# Fitting a nanobody to a RES domain protein

A protein surface that mixes oily side chains with charges and exposed backbone poses a chemical problem. A binder gains by covering the oily parts, but pays for each polar group it takes out of water without offering a new partner. The target here, a RES domain-containing protein from Pseudomonadota, presents such a surface to a 126-residue nanobody.

Target sequence: MAYRIADARHALMDGYGALMFGGRWNSPGFEVIYASLSYSCAMLEVLAHIGRQGIIPKNHRYIKISIPQSLKIESFAKQNKHWNSPDTIASRAYGDKWIKEERTVALIVPSVVATEDKDIVINPKHPDYRKIKASPPQDIIWNERLFT

Starting nanobody: QVQLQESGGGLVMTGGSLRLSCAVSGRTFNIEAMAWFRQAPGKEREFVSGMRLIDGSTYSADSVKDRFTISRDKTKNTVYLQMNSLKPEDTAVYYCAAAYRAGSDSYSPFGIIYYWGQGTQVTVSS

Predicted starting complex, target first:
């Protein structure tokens, strides 16, 4: 079970942010969907990006993403020394190759925000993507103290 | 805040062309990307084409990448979508979006925020 939190004014099961801006694990131009393997890690990813504004993100919702256990999913191993570099060169080189080669529908990666937790990158152009299911958008209960 | 105004929609024959405009006003200095989306009746809103403003790079959906071109006029804070070789399947309301990443230290797409325009109708008849 993976969790994705994003602005629900567009479909949550899309990779348009990663396509336009790139992510840690993809260069711009690749459509991939980022999620976390825990709800708390997903919340921390949002807080790391909007926390300085001090405003509860009222348009954000979450979805639960089910990936069948029968699917082979690649996990990133830390042998690439610079995976957490701010310039993202090493992590993007890895992710771009994983995408182009269509190795697995998803890639499990370490989280920079919560280093003991994992994120997951989903390739919607992989043939097994049709086997992945997502819940409807659901409300997030934010503790107001996180924004003071 | 940020205000987006689309224009240039209308009725056009199959094979024809239209140029959509999106004027951006308000607090525009943090906008990092502009994009076009579309929504046909009974369908979800879908990505059409986008541009990163810092370097001008563009990205388009596979269904339109050889027919539609996104461009920018920096002096007018305006983004365009040139639509060529239009097909009935392109019929939709077209929305302009402006996006930025929340948080200055973030590199993750988890924190992307969009501002949306009101949309402009494009109808392609056979």
């Amino acid at each position: 079970m993976a969790y994705r939190i994003a602005d629900a004014r567009h479909a949550l099961m899309d990779g348009y942010g990663a396509l336009m801006f790139g992510g840690r694990w993809n260069s711009p131009g690749f459509e991939v969907i980022y999620a976390s393997l825990s709800y708390s890690c997903a919340m921390l990813e949002v807080l790391a990006h909007i926390g300085r504004q001090g405003i509860i993100p009222k348009n954000h919702r979450y979805i639960k993403i089910s990936i069948p256990q029968s699917l082979k999913i690649e996990s990133f191993a830390k042998q690439n020394k610079h995976w957490n570099s701010p310039d993202t060169i090493a992590s993007r080189a890895y992710g771009d190759k994983w995408i182009k080669e269509e190795r697995t529908v998803a890639l499990i990666v370490p989280s920079v925000v919560a280093t003991e937790d994992k994120d997951i990158v989903i390739n919607p152009k992989h043939p097994d993507y049709r086997k992945i299911k997502a819940s409807p958008p659901q409300d997030i209960i934010w503790n107001e103290r996180l924004f003071t | 805040q940020v205000q987006l105004q689309e224009s240039g929609g209308g009725l056009v024959m199959t094979g024809g062309s239209l140029r959509l405009s999106c004027a951006v006003s308000g607090r525009t200095f943090n906008i990092e990307a502009m994009a076009w989306f579309r929504q046909a009746p009974g369908k979800e809103r879908e990505f059409v084409s986008g541009m990163r403003l810092i370097d001008g790079s563009t990205y388009s959906a596979d269904s339109v990448k050889d027919r539609f071109t996104i461009s920018r006029d920096k002096t007018k804070n305006t983004v365009y979508l040139q639509m060529n070789s239009l097909k009935p399947e392109d019929t939709a309301v077209y929305y302009c979006a402006a996006a930025y990443r929340a948080g200055s230290d973030s590199y993750s797409p988890f924190g992307i925020i969009y501002y949306w325009g009101q949309g402009t109708q494009v109808t392609v008849s056979s």

All structures and outcomes here come from computation, not measurement. Numbering runs sequentially along each chain rather than following an antibody scheme. Every substitution is in the binder, and each variant is built on and compared with the current lead, the best design so far.

1. The predicted effect of Ser104Ala, in the CDR3 loop, is that binding gets neither stronger nor weaker. The serine only grazes target Arg52, and the alanine only grazes target His49, so neither seems to contribute much. Binder Tyr107 loses its contact with target Thr88 at no evident cost. The starting design remains the current lead.

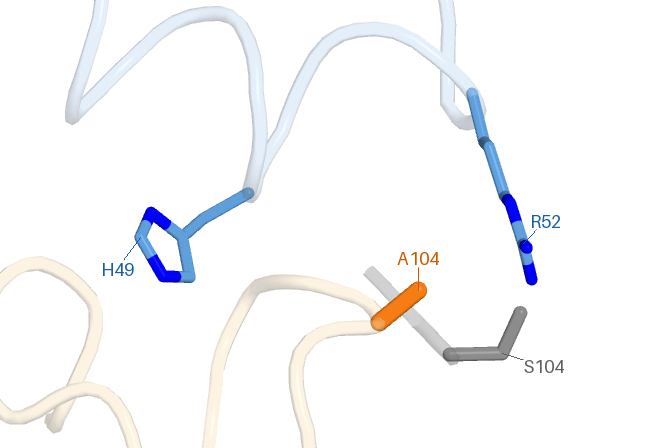
Ser104Ala near target His49 and Arg52, with the old side chain gray, the new one orange and target residues blue. Only one of the repeated predictions is pictured each time, with dashes for its possible hydrogen bonds; the text counts only contacts that most of the models share.

2. Taken as a pair, Tyr107Trp and Pro109Glu in CDR3 are expected to leave binding about as tight as in the current lead. The ring at 107 trades target Thr88 for Tyr34, which binder Phe110 leaves while picking up target Val46. The proline rests against target Ala18 and Tyr34, whereas the glutamate finds no lasting partner. Gains and losses may cancel, and neither substitution is kept.

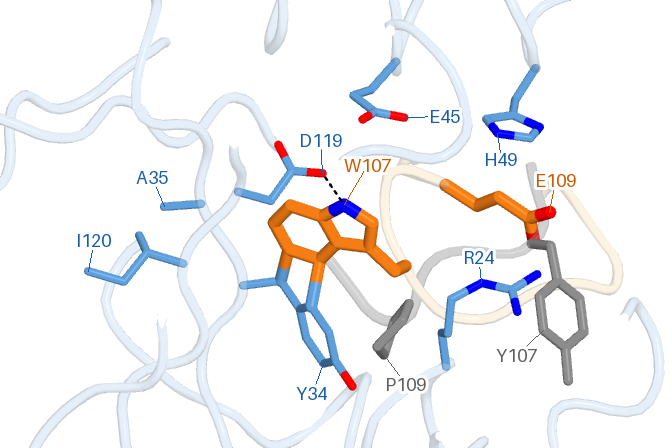
Tyr107Trp and Pro109Glu near target Arg24, Tyr34 and Glu45, with the old binder laid onto the new pose.

3. Two CDR3 substitutions, Ser108Tyr and Ile113Val, are predicted to strengthen binding. The serine touches and hydrogen-bonds to target His49, while the tyrosine lies against target Tyr34 and Glu45, plausibly burying more surface. Position 113 skims target Asp7 and Arg9 with either side chain. Binder Ala33 also gains target Met20, and binder Phe110 exchanges target Tyr34 for Val46. This variant cannot divide the credit, and both substitutions enter the current lead.

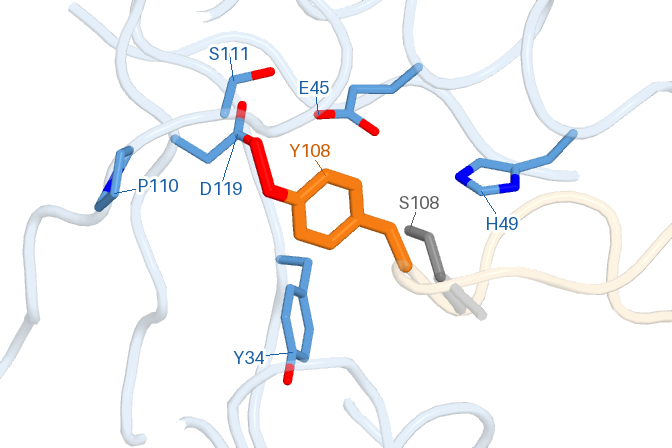
Ser108Tyr with target Tyr34, Glu45, His49 and Asp119.

4. Variant Glu32Lys with Ala102Ser, modelled against the target, shows a gain in affinity. Position 32 in CDR1 leans on target Phe21 before and after the charge reversal, and position 102 in CDR3 has no consistent contact either way. Binder Pro109 gains target Gly23, but the contacts do little to explain the improvement. Both substitutions are carried forward.

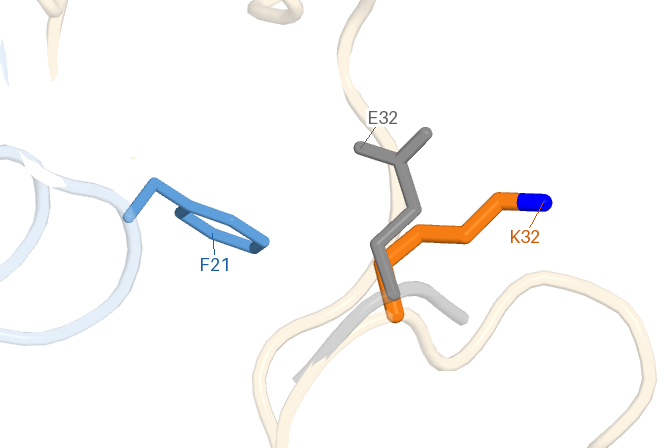
Glu32Lys beside target Phe21.

5. The prediction for Val113Ala, in short, is a setback. In the current lead this CDR3 valine sits against target Arg9, while alanine only brushes Asp7 and Arg9. Binder Pro109 also loses target Gly23. An arginine's carbon stem offers a surface for packing, and a lone methyl group is probably too short to use it. Valine stays.

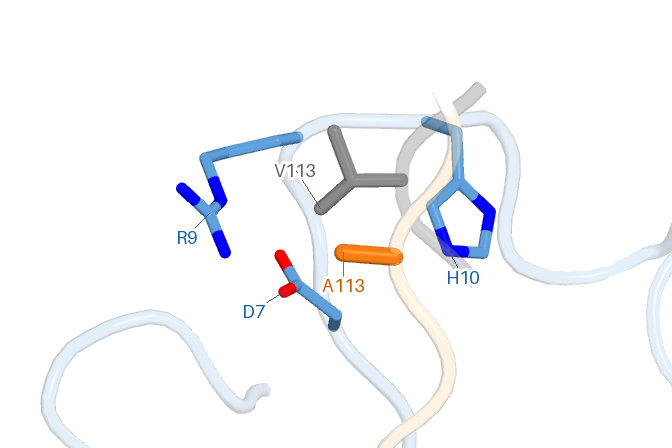
Val113Ala with target Asp7, Arg9 and His10.

6. The combined Gly103Leu and Tyr108Thr change in CDR3 is expected to hurt binding. By now the tyrosine nestles among target Tyr34, Ala35, Glu45 and Asp119, and hydrogen-bonds to both the backbone and side chain of Ser36. Threonine gives this up for a glancing touch on target His49, and the leucine hardly reaches His49 and Ile50. The pose shifts, and binder Tyr107 loses target Arg24 and Pro86. Either substitution could contribute, and both are dropped.

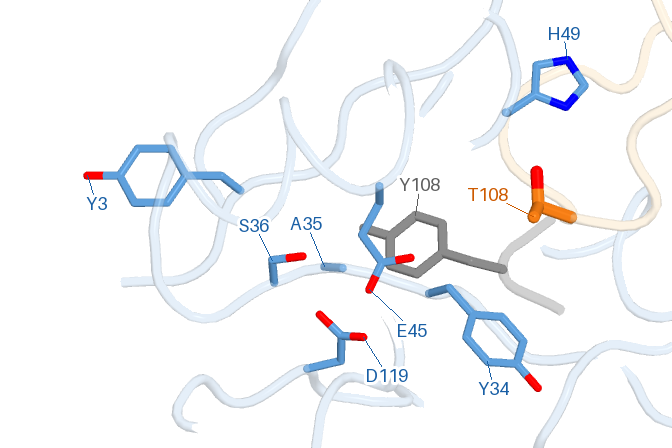
Tyr108Thr with target Tyr34, Ala35, Ser36, Glu45 and Asp119.

7. The predicted effect of Ala99Lys is that binding gets much weaker. This alanine at the start of CDR3 fits against target Met20 and Phe21. Lysine still reaches Phe21, but the nanobody shifts: its Lys32 loses target Phe21, its Ala33 loses target Met20, and its Tyr59 loses a hydrogen bond to that methionine's backbone. There seems to be no room for a long, charged side chain at this oily patch. New framework contacts with target Ala11 and Tyr16 do not compensate, and alanine stays.

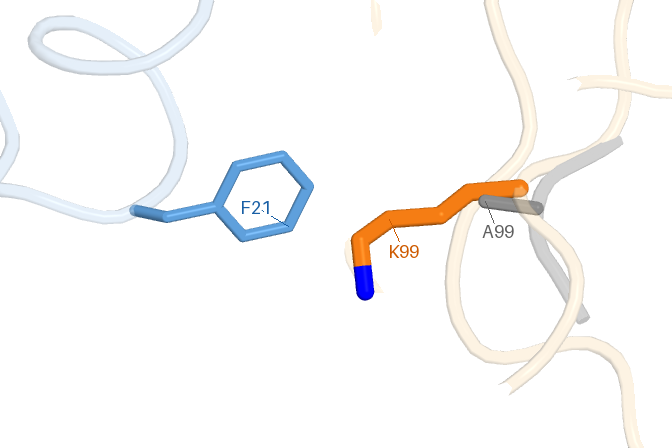
Ala99Lys beside target Phe21, with the old binder laid onto the new pose.

8. Taken as a whole, the Ser106Tyr and Phe110Trp variant is predicted to bind less tightly than the current lead. Position 106 stays on the fringe of the CDR3 interface. Phenylalanine at 110 contacts target Glu45, Val46 and His49, whereas tryptophan takes Tyr34, Ala35 and Glu45. Binder Tyr108 loses that same Tyr34 and Ala35, which suggests that the larger ring competes with its neighbour for space. Neither substitution is kept.

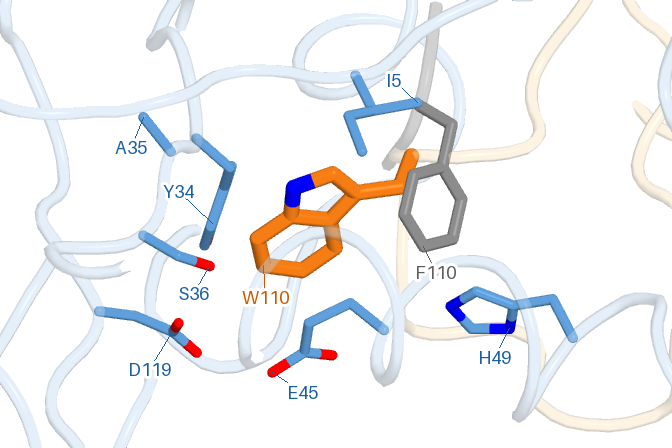
Phe110Trp with target Tyr34, Ala35, Glu45 and His49.

9. A reversion in the binder, Tyr108Ser, weakens predicted binding. Serine returns to target His49, giving up the hydrogen bonds to Ser36 and the packing around Tyr34. Binder Tyr107 also loses target Pro86 and Arg24, including a backbone hydrogen bond to the arginine. As the only substitution, this one isolates the value of the tyrosine, which appears to steady the adjoining loop as well. The current lead stands.

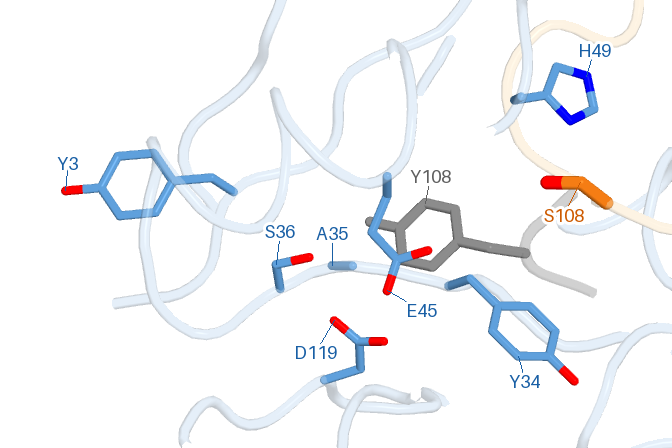
Tyr108Ser with target Tyr34, Ser36, Glu45 and His49.

10. Variant Ser106Asn with Tyr108Asn, set against the target, gives a computed loss in affinity. Asparagine at 106 makes no stable contact. At 108 it hydrogen-bonds to target Glu45 and His49 but misses Tyr34 and Ser36, while binder Phe110 loses target His49. New hydrogen bonds apparently cannot replace a well-seated ring, perhaps because they only stand in for bonds to water. Both are discarded.

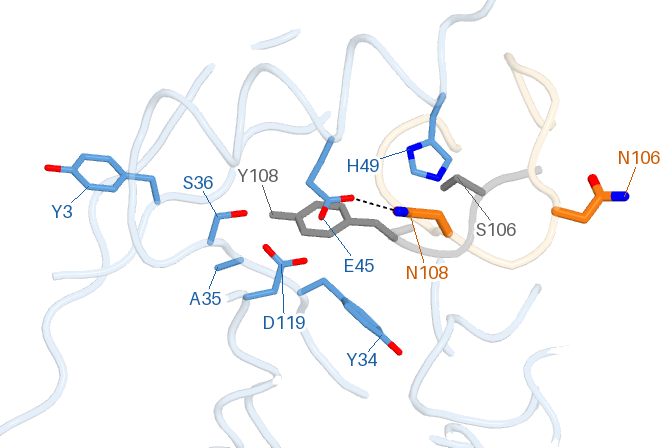
Tyr108Asn and Ser106Asn with target Tyr34, Ser36, Glu45 and His49.

11. For Tyr108Ser with Ile112Leu, the summary is a predicted setback. The serine scarcely meets target Glu45. Isoleucine at 112, also in CDR3, covers target Gly17, Met20 and Phe21, while leucine makes only faint contact with His10 and His49. Side-chain branching may matter here, but losing the tyrosine is already harmful alone, so leucine's share is unknown. The current lead is unchanged.

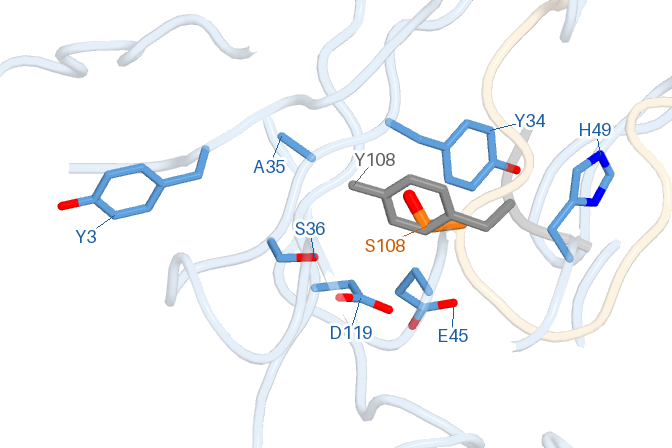
Tyr108Ser among target Tyr34, Ala35, Ser36 and Glu45.

12. The Tyr59Asp and Val113Ile change hurts modelled binding. In CDR2, the tyrosine hydrogen-bonds to the backbone of target Met20 and lies across Met20, Pro28 and Gly29. Aspartate, probably too short to span them, touches only target Leu19. Isoleucine at 113 fails to hold target Arg9, and binder Ala33 and Ala99 both lose target Met20. Neither substitution goes forward.

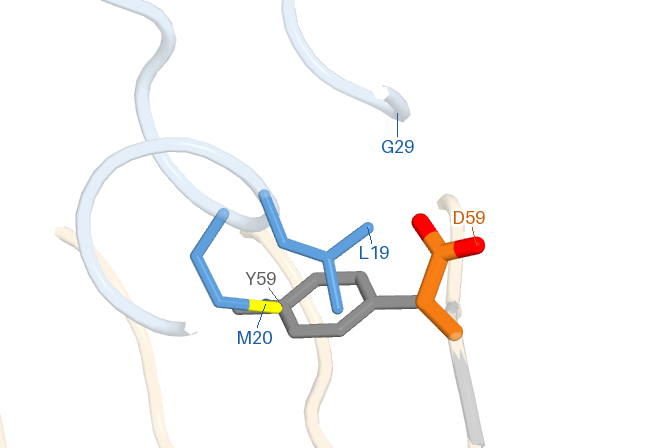
Tyr59Asp near target Leu19, Met20 and Gly29, with the old binder laid onto the new pose.

13. The expected effect of Ala33Tyr with Ile112Val is that binding gets far weaker. In CDR1, tyrosine contacts the same target Met20 and Phe21 as alanine, but binder Tyr59 loses its packing and hydrogen bond at Met20, possibly through crowding. The shorter valine lets go of target Met20 and Phe21 and only skirts Asp7, His10 and Gly17. Both substitutions affect the same patch, so their effects cannot be separated, and both are dropped.

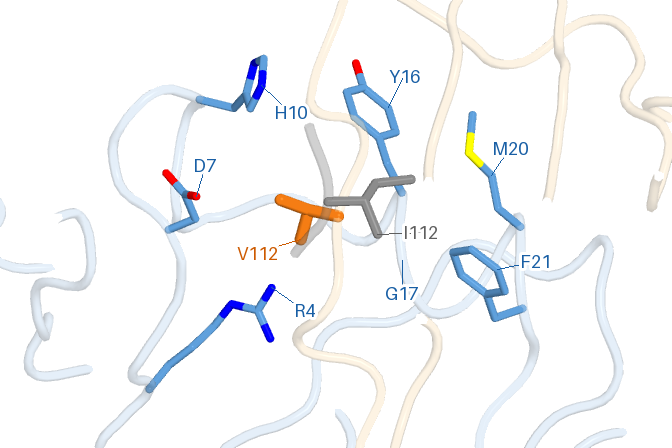
Ile112Val with target His10, Gly17, Met20 and Phe21.

14. Taken together, Tyr59Trp and Ser106Thr are predicted to give looser binding than the current lead. Tryptophan keeps target Met20, Pro28 and Gly29 and adds Leu19, and threonine settles against target His49. However, the hydrogen bond from 59 to the target backbone disappears, as does one from binder Tyr114 to target Asp14. The extra packing may not repay those losses. The current lead stays.

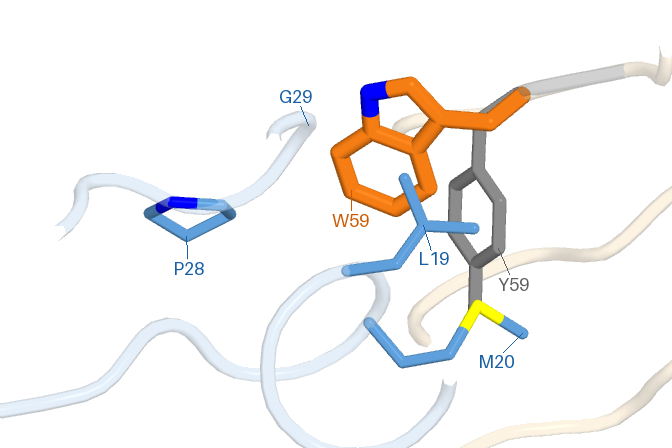
Tyr59Trp near target Leu19, Met20, Pro28 and Gly29, with the old binder laid onto the new pose.

15. A side-chain removal in CDR3, Ser104Gly, is predicted to strengthen binding. Serine has no regular partner here, and glycine merely brushes target His49. Framework Phe37 in the binder gains target Met20, which binder Ala99 loses, and binder Pro109 loses target Gly23. These contacts offer no clear explanation. Since alanine is about neutral here in the starting design, glycine's extra backbone freedom may be what helps. The substitution is kept.

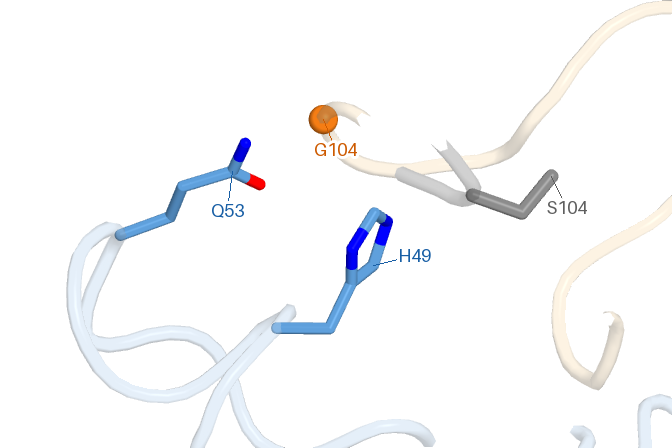
Ser104Gly near target His49 and Gln53, with the old binder laid onto the new pose.

The best design overall is this last variant, carrying Glu32Lys, Ala102Ser, Ser104Gly, Ser108Tyr and Ile113Val. It is predicted to bind far better than the starting nanobody, although confidence in its modelled interface is only moderate.

Final sequence: QVQLQESGGGLVMTGGSLRLSCAVSGRTFNIKAMAWFRQAPGKEREFVSGMRLIDGSTYSADSVKDRFTISRDKTKNTVYLQMNSLKPEDTAVYYCAAAYRSGGDSYYPFGIVYYWGQGTQVTVSS

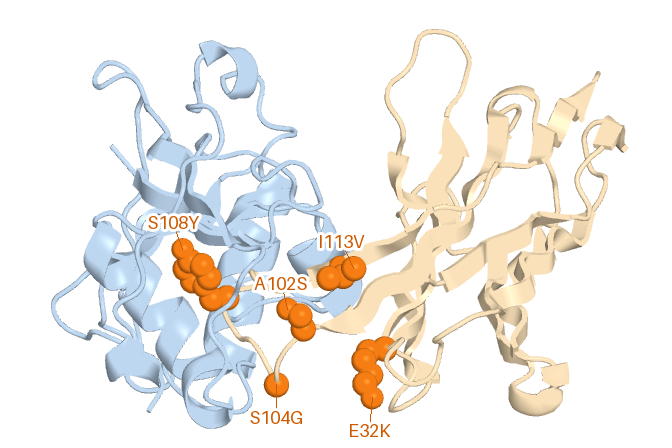
The final complex, with the target pale blue, the binder pale orange and side chains that differ from the start as orange spheres.

So what does this target want? The predictions favor a CDR3 anchored by tyrosine at 108, with its ring against target Tyr34 and Glu45 and hydrogen bonds to Ser36. Around it, binder Tyr107, Pro109 and Phe110 combine packing with hydrogen bonds from their backbones. Single substitutions also favor valine over alanine at 113, beside target Arg9, and glycine over serine at 104. Binder Lys32 and Ser102 are supported only as a pair.

At the oily patch around target Met20 and Phe21, the predictions favor a small residue at binder position 99. Paired substitutions suggest, less firmly, keeping alanine at 33, isoleucine at 112 and a tyrosine at 59 that both packs and hydrogen-bonds. The things to avoid are small polar residues at 108, a long charged side chain at 99, and probably larger side chains at 33 or 110 that displace their own neighbours from the target.